Q: What surface of the target does the binder cover?

A: The target is the phosphohistidine phosphatase SixA from Alcanivoracaceae, and the binder is a nanobody. Its CDR3 loop reaches into a pocket lined with arginines and histidines, while CDR2 covers a neighboring, largely nonpolar patch with an aspartate at its edge. All structures and binding effects here are computed, and none has been tested by experiment.

Q: The target sequence is: MRLYIVRHGEAESRASNDADRALTGRGRTGVAEIWQSLQRDGVQVARLVHSPYVRARQTAEVIGKYYPGVGLEACDLITPDDPVMPVIDWLADQPTLEGCVLVSHMPLVAALTGALAEGVSARIPFSVGTVACLDMEVAAVGGGRLIWTRSPG

The starting nanobody, numbered sequentially rather than by an antibody scheme, is: QVQLVESGGGLVQAGGSLRLSCAASERIFSRYDMGWFRQAPGKEREFVAAIYRSNGYTDYADSVKGRFTISRDNNKNTISLQMNSLKPEDTAVYYCAAIPPDGNVDRRDDYDHWGQGTQVTVSS

A model of the two together, with the target as the first chain:
């Protein structure tokens, strides 16, 4: 089962509330270029799940342009400071992980990828807009393997 | 009030090592990600390393990967930069800085708080 863990695109440095920081024009372009290329390479998306933060939702909206008919789903469990294990428990409750995209934040994206992937070091780089592809056998610690990462630019 | 204070700078021969420290106020240390920047004479301040407050994940500039290690001590509210295999081009004023969580850690302009800097000089 192919699971995609995504850090949101480049966002503005400041807003009145951190959860309201929006993507920059560069951030939108970077996400679009990556996902246009991934779609061309045959990546299939069945679900777009994102943190409730504006920058994550906007990232999911950009991805969704390449997968018309896939709705966006907000998930409160994948904000920047959320723990890994509740996310894994949530993944274990899903009917399938195939084509599931999680749009989230540092440090959670790195911690989650490191926990799910067998034999992966804890130092997976996640610059803004990075996509990690995991091949999951089971939604558990060490239950999958890291296949590739792609970053904008 | 001063919220970030660097220490540990000095003169060292090429190939040597130094350890920089940055003491932060509890409010900054508990709420911000932190990093190190450096500025050589006549150059712009450039990113060196960052550490995330939630789980200790780190990012490094390519020029320092494998030689520098950033770390965090929650008991002392400090971050540190262990600098090994120092080169003359590492000569700069090193600044401790704090950025809101999940920010663009390599972007100087995104950091809200800066220390006064500590000089590191690497002689050939």
């Amino acid at each position: 089962m192919r699971l995609y863990i995504v850090r949101h695109g480049e966002a503005e440095s400041r807003a009145s509330n951190d959860a309201d920081r929006a993507l920059t024009g560069r951030g939108r372009t970077g996400v679009a270029e990556i996902w246009q290329s991934l779609q061309r390479d045959g990546v299939q998306v069945a679900r777009l799940v994102h943190s409730p933060y504006v920058r994550a939702r906007q990232t999911a909206e950009v991805i969704g342009k390449y997968y018309p008919g896939v709705g966006l789903e907000a998930c409160d469990l994948i904000t920047p400071d959320d723990p890994v294990m509740p996310v894994i428990d949530w993944l274990a409750d899903q009917p399938t992980l195939e084509g599931c995209v999680l749009v989230s934040h540092m440090p959670l994206v790195a911690a989650l990828t490191g926990a799910l992937a067998e034999g992966v070091s804890a130092r997976i780089p996640f610059s803004v807009g990075t996509v990690a592809c995991l091949d999951m056998e089971v939604a558990a610690v060490g239950g999958g393997r890291l296949i590739w990462t792609r970053s904008p630019g | 009030q001063v919220q970030l204070v660097e220490s540990g700078g000095g003169l060292v021969q090429a190939g040597g090592s130094l350890r920089l420290s940055c003491a932060a106020s509890e409010r900054i240390f508990s709420r911000y990600d932190m990093g190190w920047f450096r500025q050589a004479p006549g150059k712009e301040r450039e990113f060196v390393a960052a550490i995330y407050r939630s789980n200790g994940y780190t990012d490094y500039a390519d020029s320092v990967k494998g030689r520098f290690t950033i770390s965090r001590d929650n008991n002392k509210n400090t971050i540190s930069l262990q600098m090994n295999s120092l080169k003359p081009e590492d000569t700069a004023v090193y600044y401790c800085a704090a950025i809101p969580p999940d920010g663009n850690v390599d972007r100087r302009d995104d950091y809200d708080h800066w220390g006064q800097g500590t000089q590191v000089t690497v002689s050939s």

What happens with D to N at position 102?

A: The nanobody's D102, in CDR3, forms salt bridges with target R7 and R55, and hydrogen bonds with H8, H105 and the M106 backbone. Predicted affinity is far lower with asparagine. The mutant has no reliable placement on the target. Asparagine is similar in shape but neutral, so the pocket probably needs the negative charge.

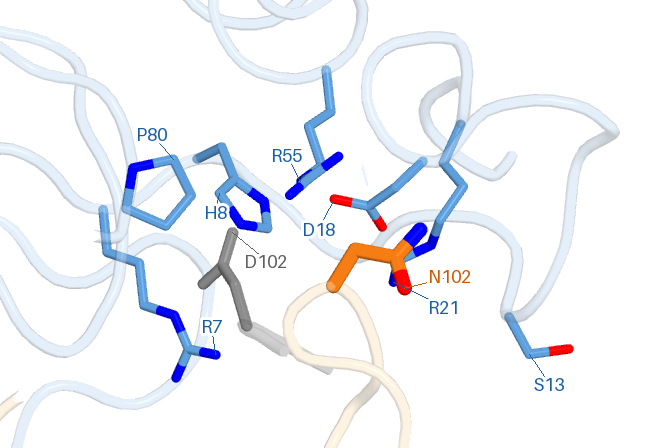
D to N at position 102, overlaid on the earlier pose near R7, H8 and R55, with the old side chain gray, the new one orange and target residues blue. Dashes in these pictures mark polar contacts in a single prediction; only those that persist from model to model count as bonds in the text.

Q: And N to L at position 55?

A: In CDR2, N55 rests on target P107 and hydrogen bonds to its backbone. The mutant ranks higher and becomes the working design. Leucine touches both P107 and L108, so covering this greasy patch seems worth more than the hydrogen bond. The nanobody's P101 also gains a backbone hydrogen bond to target R21.

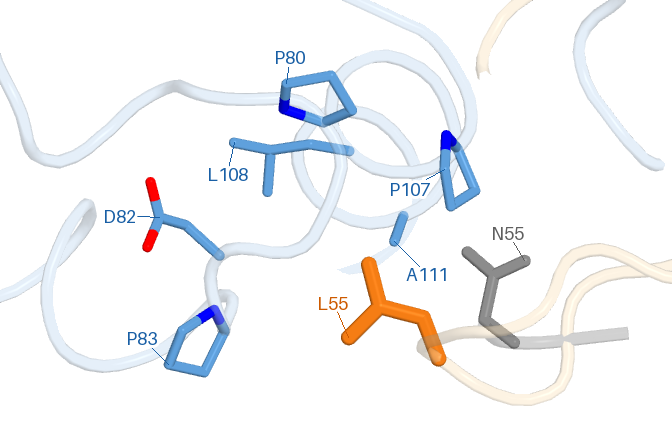
N to L at position 55, with target P107, L108 and A111.

Q: What about D to L at position 59?

A: D59, in CDR2, has no consistent contact with the target. Predicted affinity is about the same, and the change is not kept. Leucine only grazes target R123, probably burying too little surface to matter.

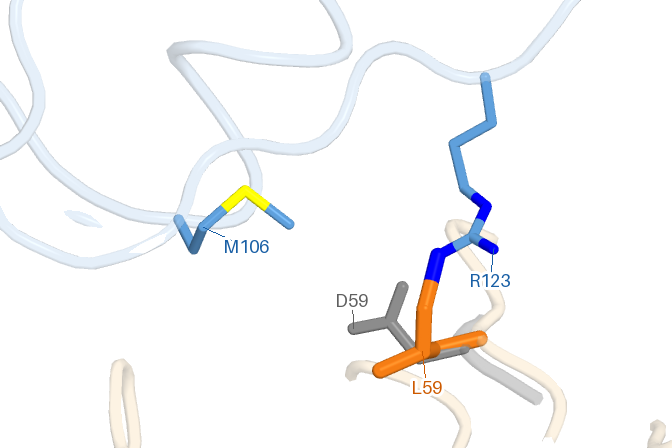
D to L at position 59, with target M106 and R123.

Q: How does R to V at position 53 fare?

A: R53, in CDR2, forms a salt bridge with target D81. The change brings a predicted loss. Short, neutral valine hardly reaches D81, and the P101 bond to target R21 also disappears. Losing the charge pair is the likely cost.

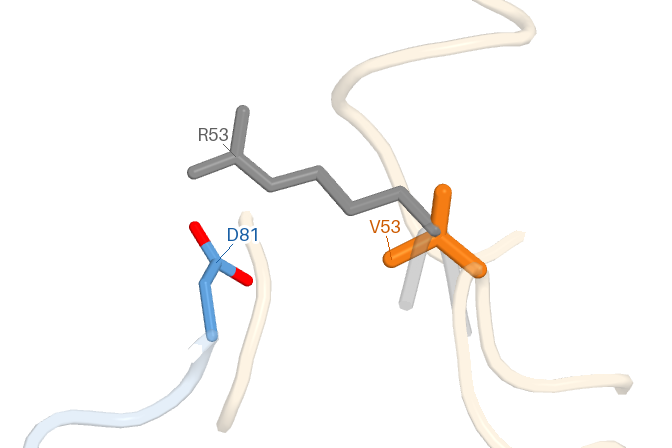
R to V at position 53, with target D81.

Q: And P to S at position 101?

A: The backbone of P101, in CDR3, hydrogen bonds to target R21. The mutant scores level with the working design, so proline stays. Serine makes only glancing contacts around the pocket, suggesting that neither the ring nor that bond matters much.

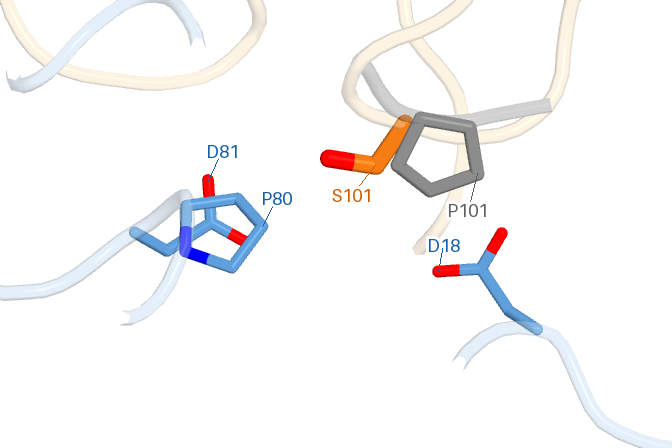
P to S at position 101, with target D18, P80 and D81.

Q: What if G to R at position 103 comes with R to E at position 107?

A: Both lie in CDR3. The G103 backbone bonds to target R7, while R107 pairs with target E10 but sits near the like-charged R26. Together the changes give a predicted gain, and both enter the working design.

R103 keeps the backbone bond, adds a salt bridge to target D18 and a hydrogen bond to the S13 backbone, and lies against R21 despite their shared charge. E107 has no lasting contact. Elsewhere, the nanobody's D59 pairs with target R123, and D102 replaces P101 in bonding to R21. New contacts or relieved repulsion could explain the gain, but neither change is tried alone.

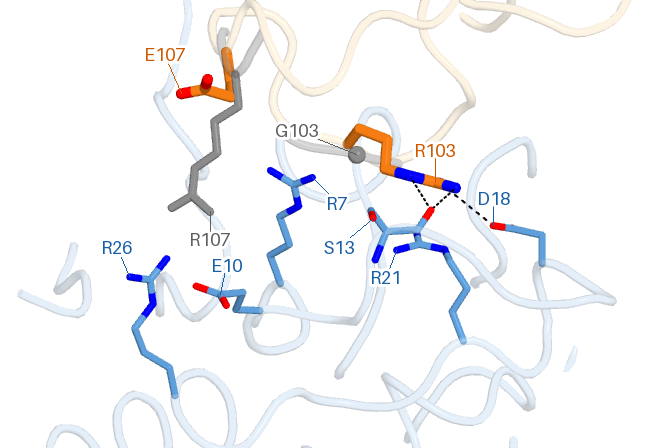
G to R at position 103 and R to E at position 107, with target E10, D18, R21 and R26.

Q: What about Y to F at position 52 with N to Y at position 104?

A: Y52, in CDR2, lies against target M106 and P107, while N104, in CDR3, brushes target R7 and V128. The mutant scores far below the working design. F52 keeps only P107, and Y104 takes up M106. The nanobody's S54 loses its hydrogen bond to target D81, and L55 shifts from L108 to V84. The new bulk may displace CDR2, though either change could be responsible.

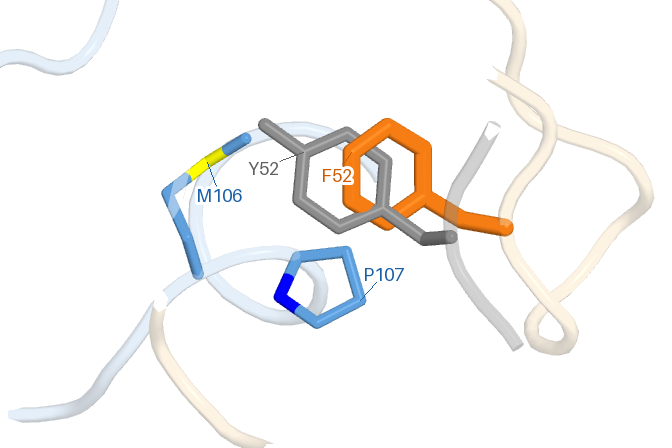
Y to F at position 52, with target M106 and P107.

Q: And D to S at position 102?

A: D102 holds its pocket contacts, now including target R21. The predicted loss is large. No dependable pose emerges, probably because serine has neither the charge nor the reach to bridge the arginines.

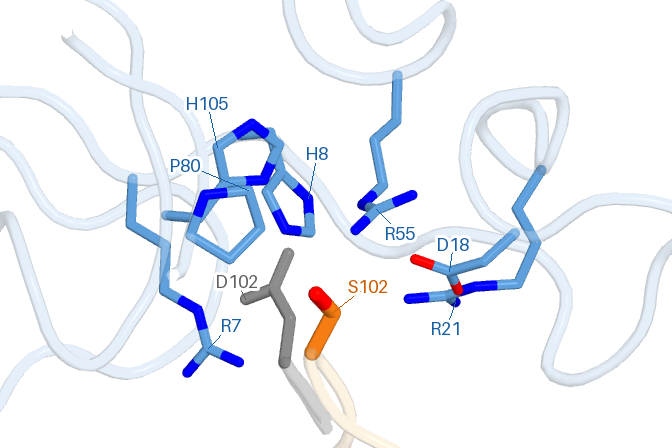
D to S at position 102, overlaid on the earlier pose near target R7, R55 and H105.

Q: What does S to E at position 54 do?

A: S54, in CDR2, sits against target D81 and hydrogen bonds to it. This mutant ranks far lower. Glutamate only skims target P107, and the nanobody loses both the L55 contact with L108 and its D112 salt bridge to R14. A longer, negative side chain is probably a poor neighbor for D81.

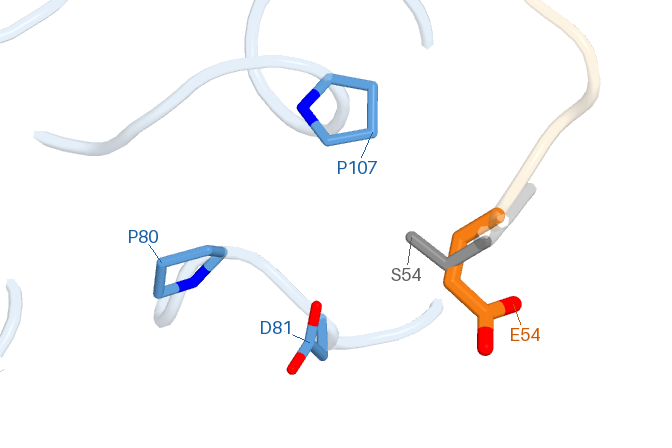
S to E at position 54, with target P80, D81 and P107.

Q: How about R to Y at position 53 with D to E at position 102?

A: R53 pairs with target D81, and D102 with R7 and R55. Predicted affinity is much lower. The modeled placement is uncertain. Glutamate keeps the charge and may be too long for the pocket, but the accompanying loss of R53 prevents a firm conclusion.

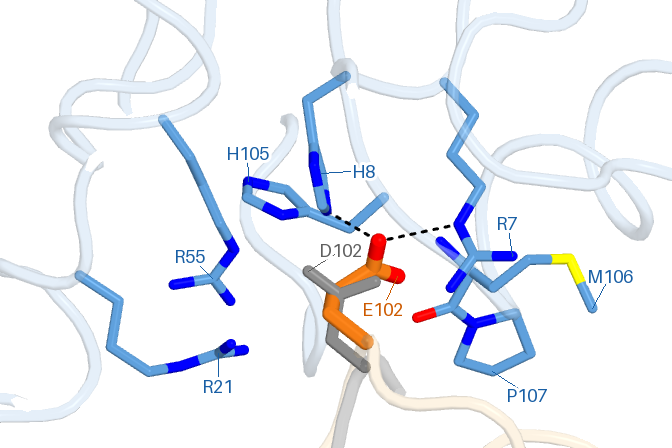
D to E at position 102, with target R7, H8, R55 and H105.

Q: And L to Q at position 55 with D to N at position 102?

A: L55 covers target P107 and L108, and D102 fills the pocket. The pair scores well below the working design, by a large margin. There is no trustworthy pose. Asparagine alone does the same to the starting nanobody, so this says little about glutamine.

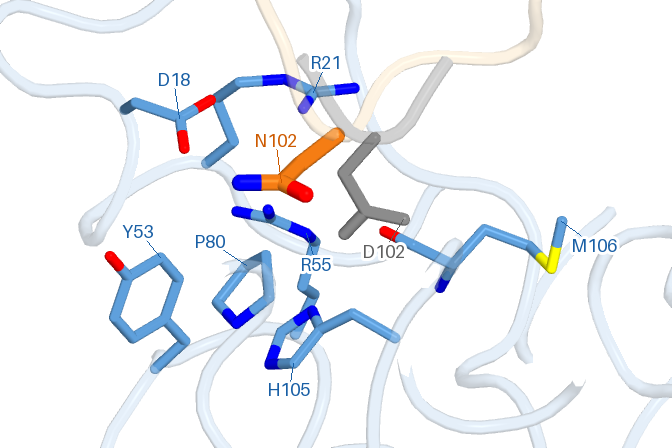
D to N at position 102, with target R21, R55 and H105.

Q: What about D to M at position 110?

A: In the working design, D110 in CDR3 makes no stable target contact. The ranking is essentially unchanged, and aspartate stays. Methionine leans on target S13, a small polar residue that probably offers it little.

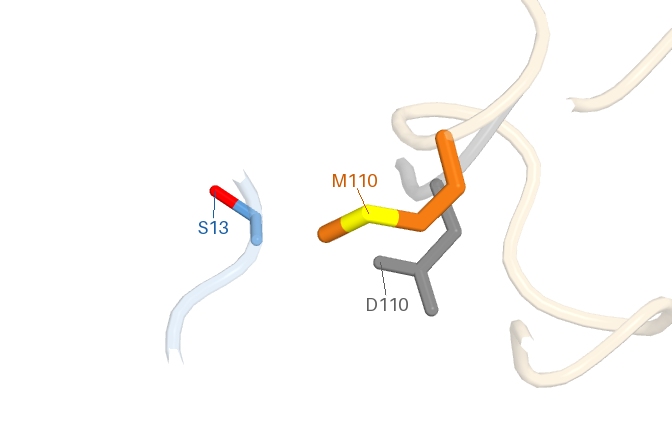
D to M at position 110, with target S13.

Q: And R to A at position 53 with D to G at position 102?

A: These residues supply the salt bridges to target D81 and the pocket arginines, respectively. The result is a large predicted loss. The mutant finds no convincing pose, plausibly because both charge pairings are gone, though their shares cannot be separated.

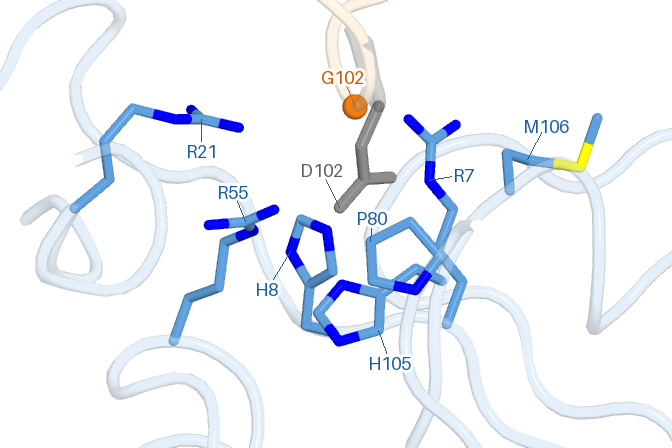
D to G at position 102, overlaid on the earlier pose near target R7, R55 and H105.

Q: How does Y to D at position 57 fare?

A: Y57, in CDR2, lies across target M106, P107, A110 and R123. With aspartate, predicted affinity is far lower. No pose is well supported. Burying a charge against this mostly nonpolar surface is likely costly.

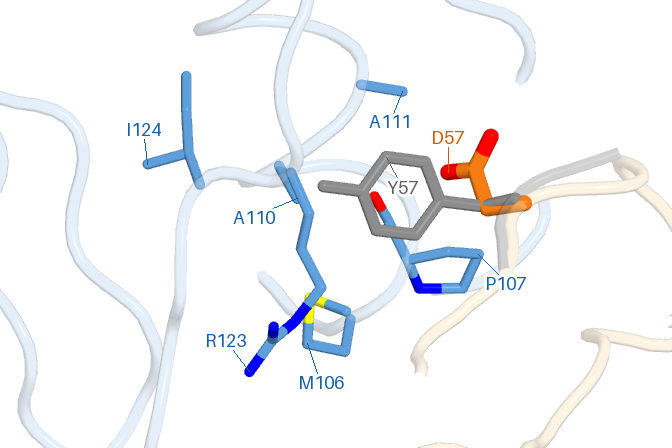
Y to D at position 57, overlaid on the earlier pose near target M106, P107, A110 and R123.

Q: And L to E at position 55?

A: Leucine sits on target P107 and L108. The mutant ranks lower. Glutamate touches V84 and A111 instead, bonding to the V84 backbone, while the nanobody's S54 loses its bond to target D81. The new hydrogen bond apparently cannot replace the nonpolar fit.

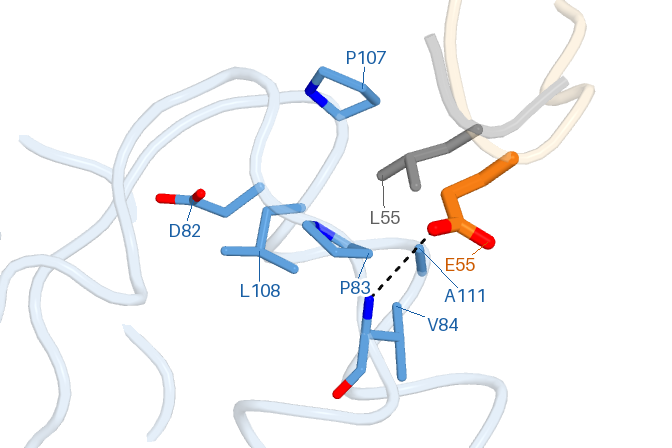
L to E at position 55, with target V84, P107, L108 and A111.

Q: What about Y to V at position 57?

A: The tyrosine spans target M106, P107, A110 and R123. Predicted affinity is higher, and this mutant becomes the working design. Valine gives up M106, keeps the others and adds A111. The site seems to favor compact nonpolar packing, with no need for a ring.

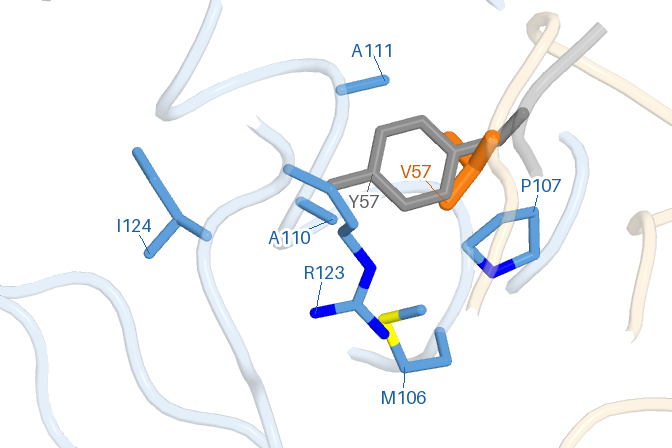
Y to V at position 57, with target P107, A110, A111 and R123.

Q: And Y to F at position 52 with S to M at position 54?

A: Y52 touches target M106 and P107, and S54 bonds to D81. The mutant ranks much lower. F52 keeps both contacts, but M54 only brushes D81 and P107, and the nanobody's D59 loses its salt bridge to R123. That points toward the methionine, although phenylalanine is never tried alone.

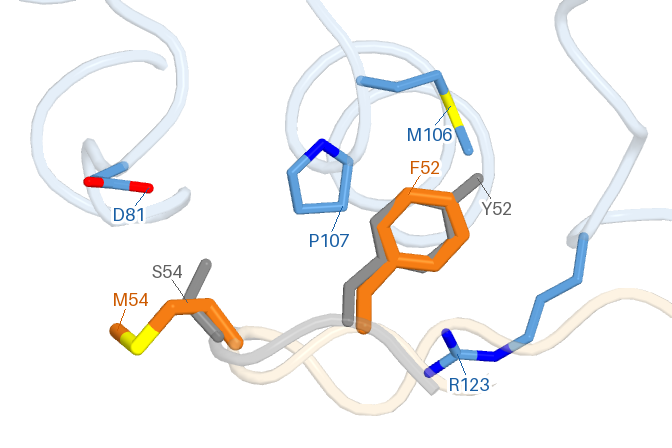
Y to F at position 52 and S to M at position 54, with target D81, M106, P107 and R123.

Q: What does S to G at position 54 do?

A: Serine's hydroxyl bonds to target D81. The mutant scores below the working design. Glycine loses D81 and scarcely meets P107, suggesting that small size is not enough without the hydrogen bond.

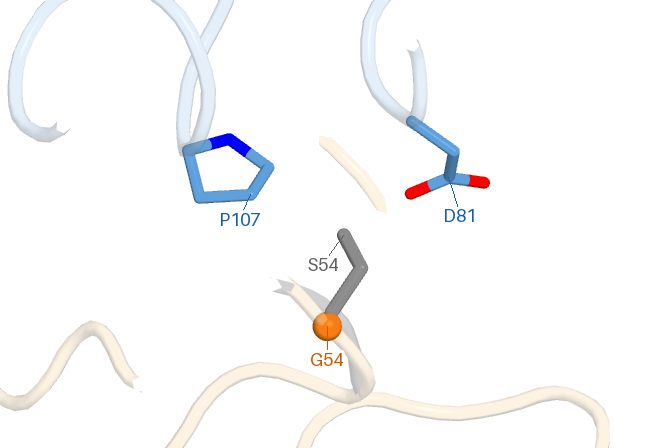
S to G at position 54, with target D81 and P107.

Q: Which design ranks highest overall?

A: The one carrying N to L at position 55, Y to V at position 57, G to R at position 103 and R to E at position 107. Its predicted affinity is far higher than the starting nanobody's, and its interface is modeled with confidence.

Its sequence is: QVQLVESGGGLVQAGGSLRLSCAASERIFSRYDMGWFRQAPGKEREFVAAIYRSLGVTDYADSVKGRFTISRDNNKNTISLQMNSLKPEDTAVYYCAAIPPDRNVDERDDYDHWGQGTQVTVSS

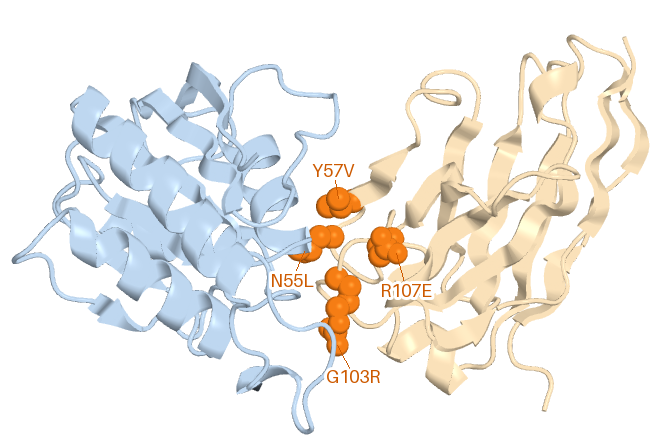
The final complex, with the target pale blue, the nanobody pale orange and side chains that differ from the start as orange spheres.

Q: What does this target want from a binder?

A: The predictions favor aspartate at nanobody position 102, among target R7, H8, R55 and H105; every mutant replacing it ranks far lower. Target D81 is best met by arginine at 53 and a small hydrogen bond donor, serine, at 54. The patch around target P107 favors nonpolar side chains, leucine at 55 and valine at 57, with tyrosine retained at 52. Arginine at 103, reaching target D18, and glutamate at 107 are supported only as a pair. The changes tried at 59, 101 and 110 make little difference. The predictions argue against negative charges at 54, 55 or 57, and against giving up the salt bridges at 53 and 102.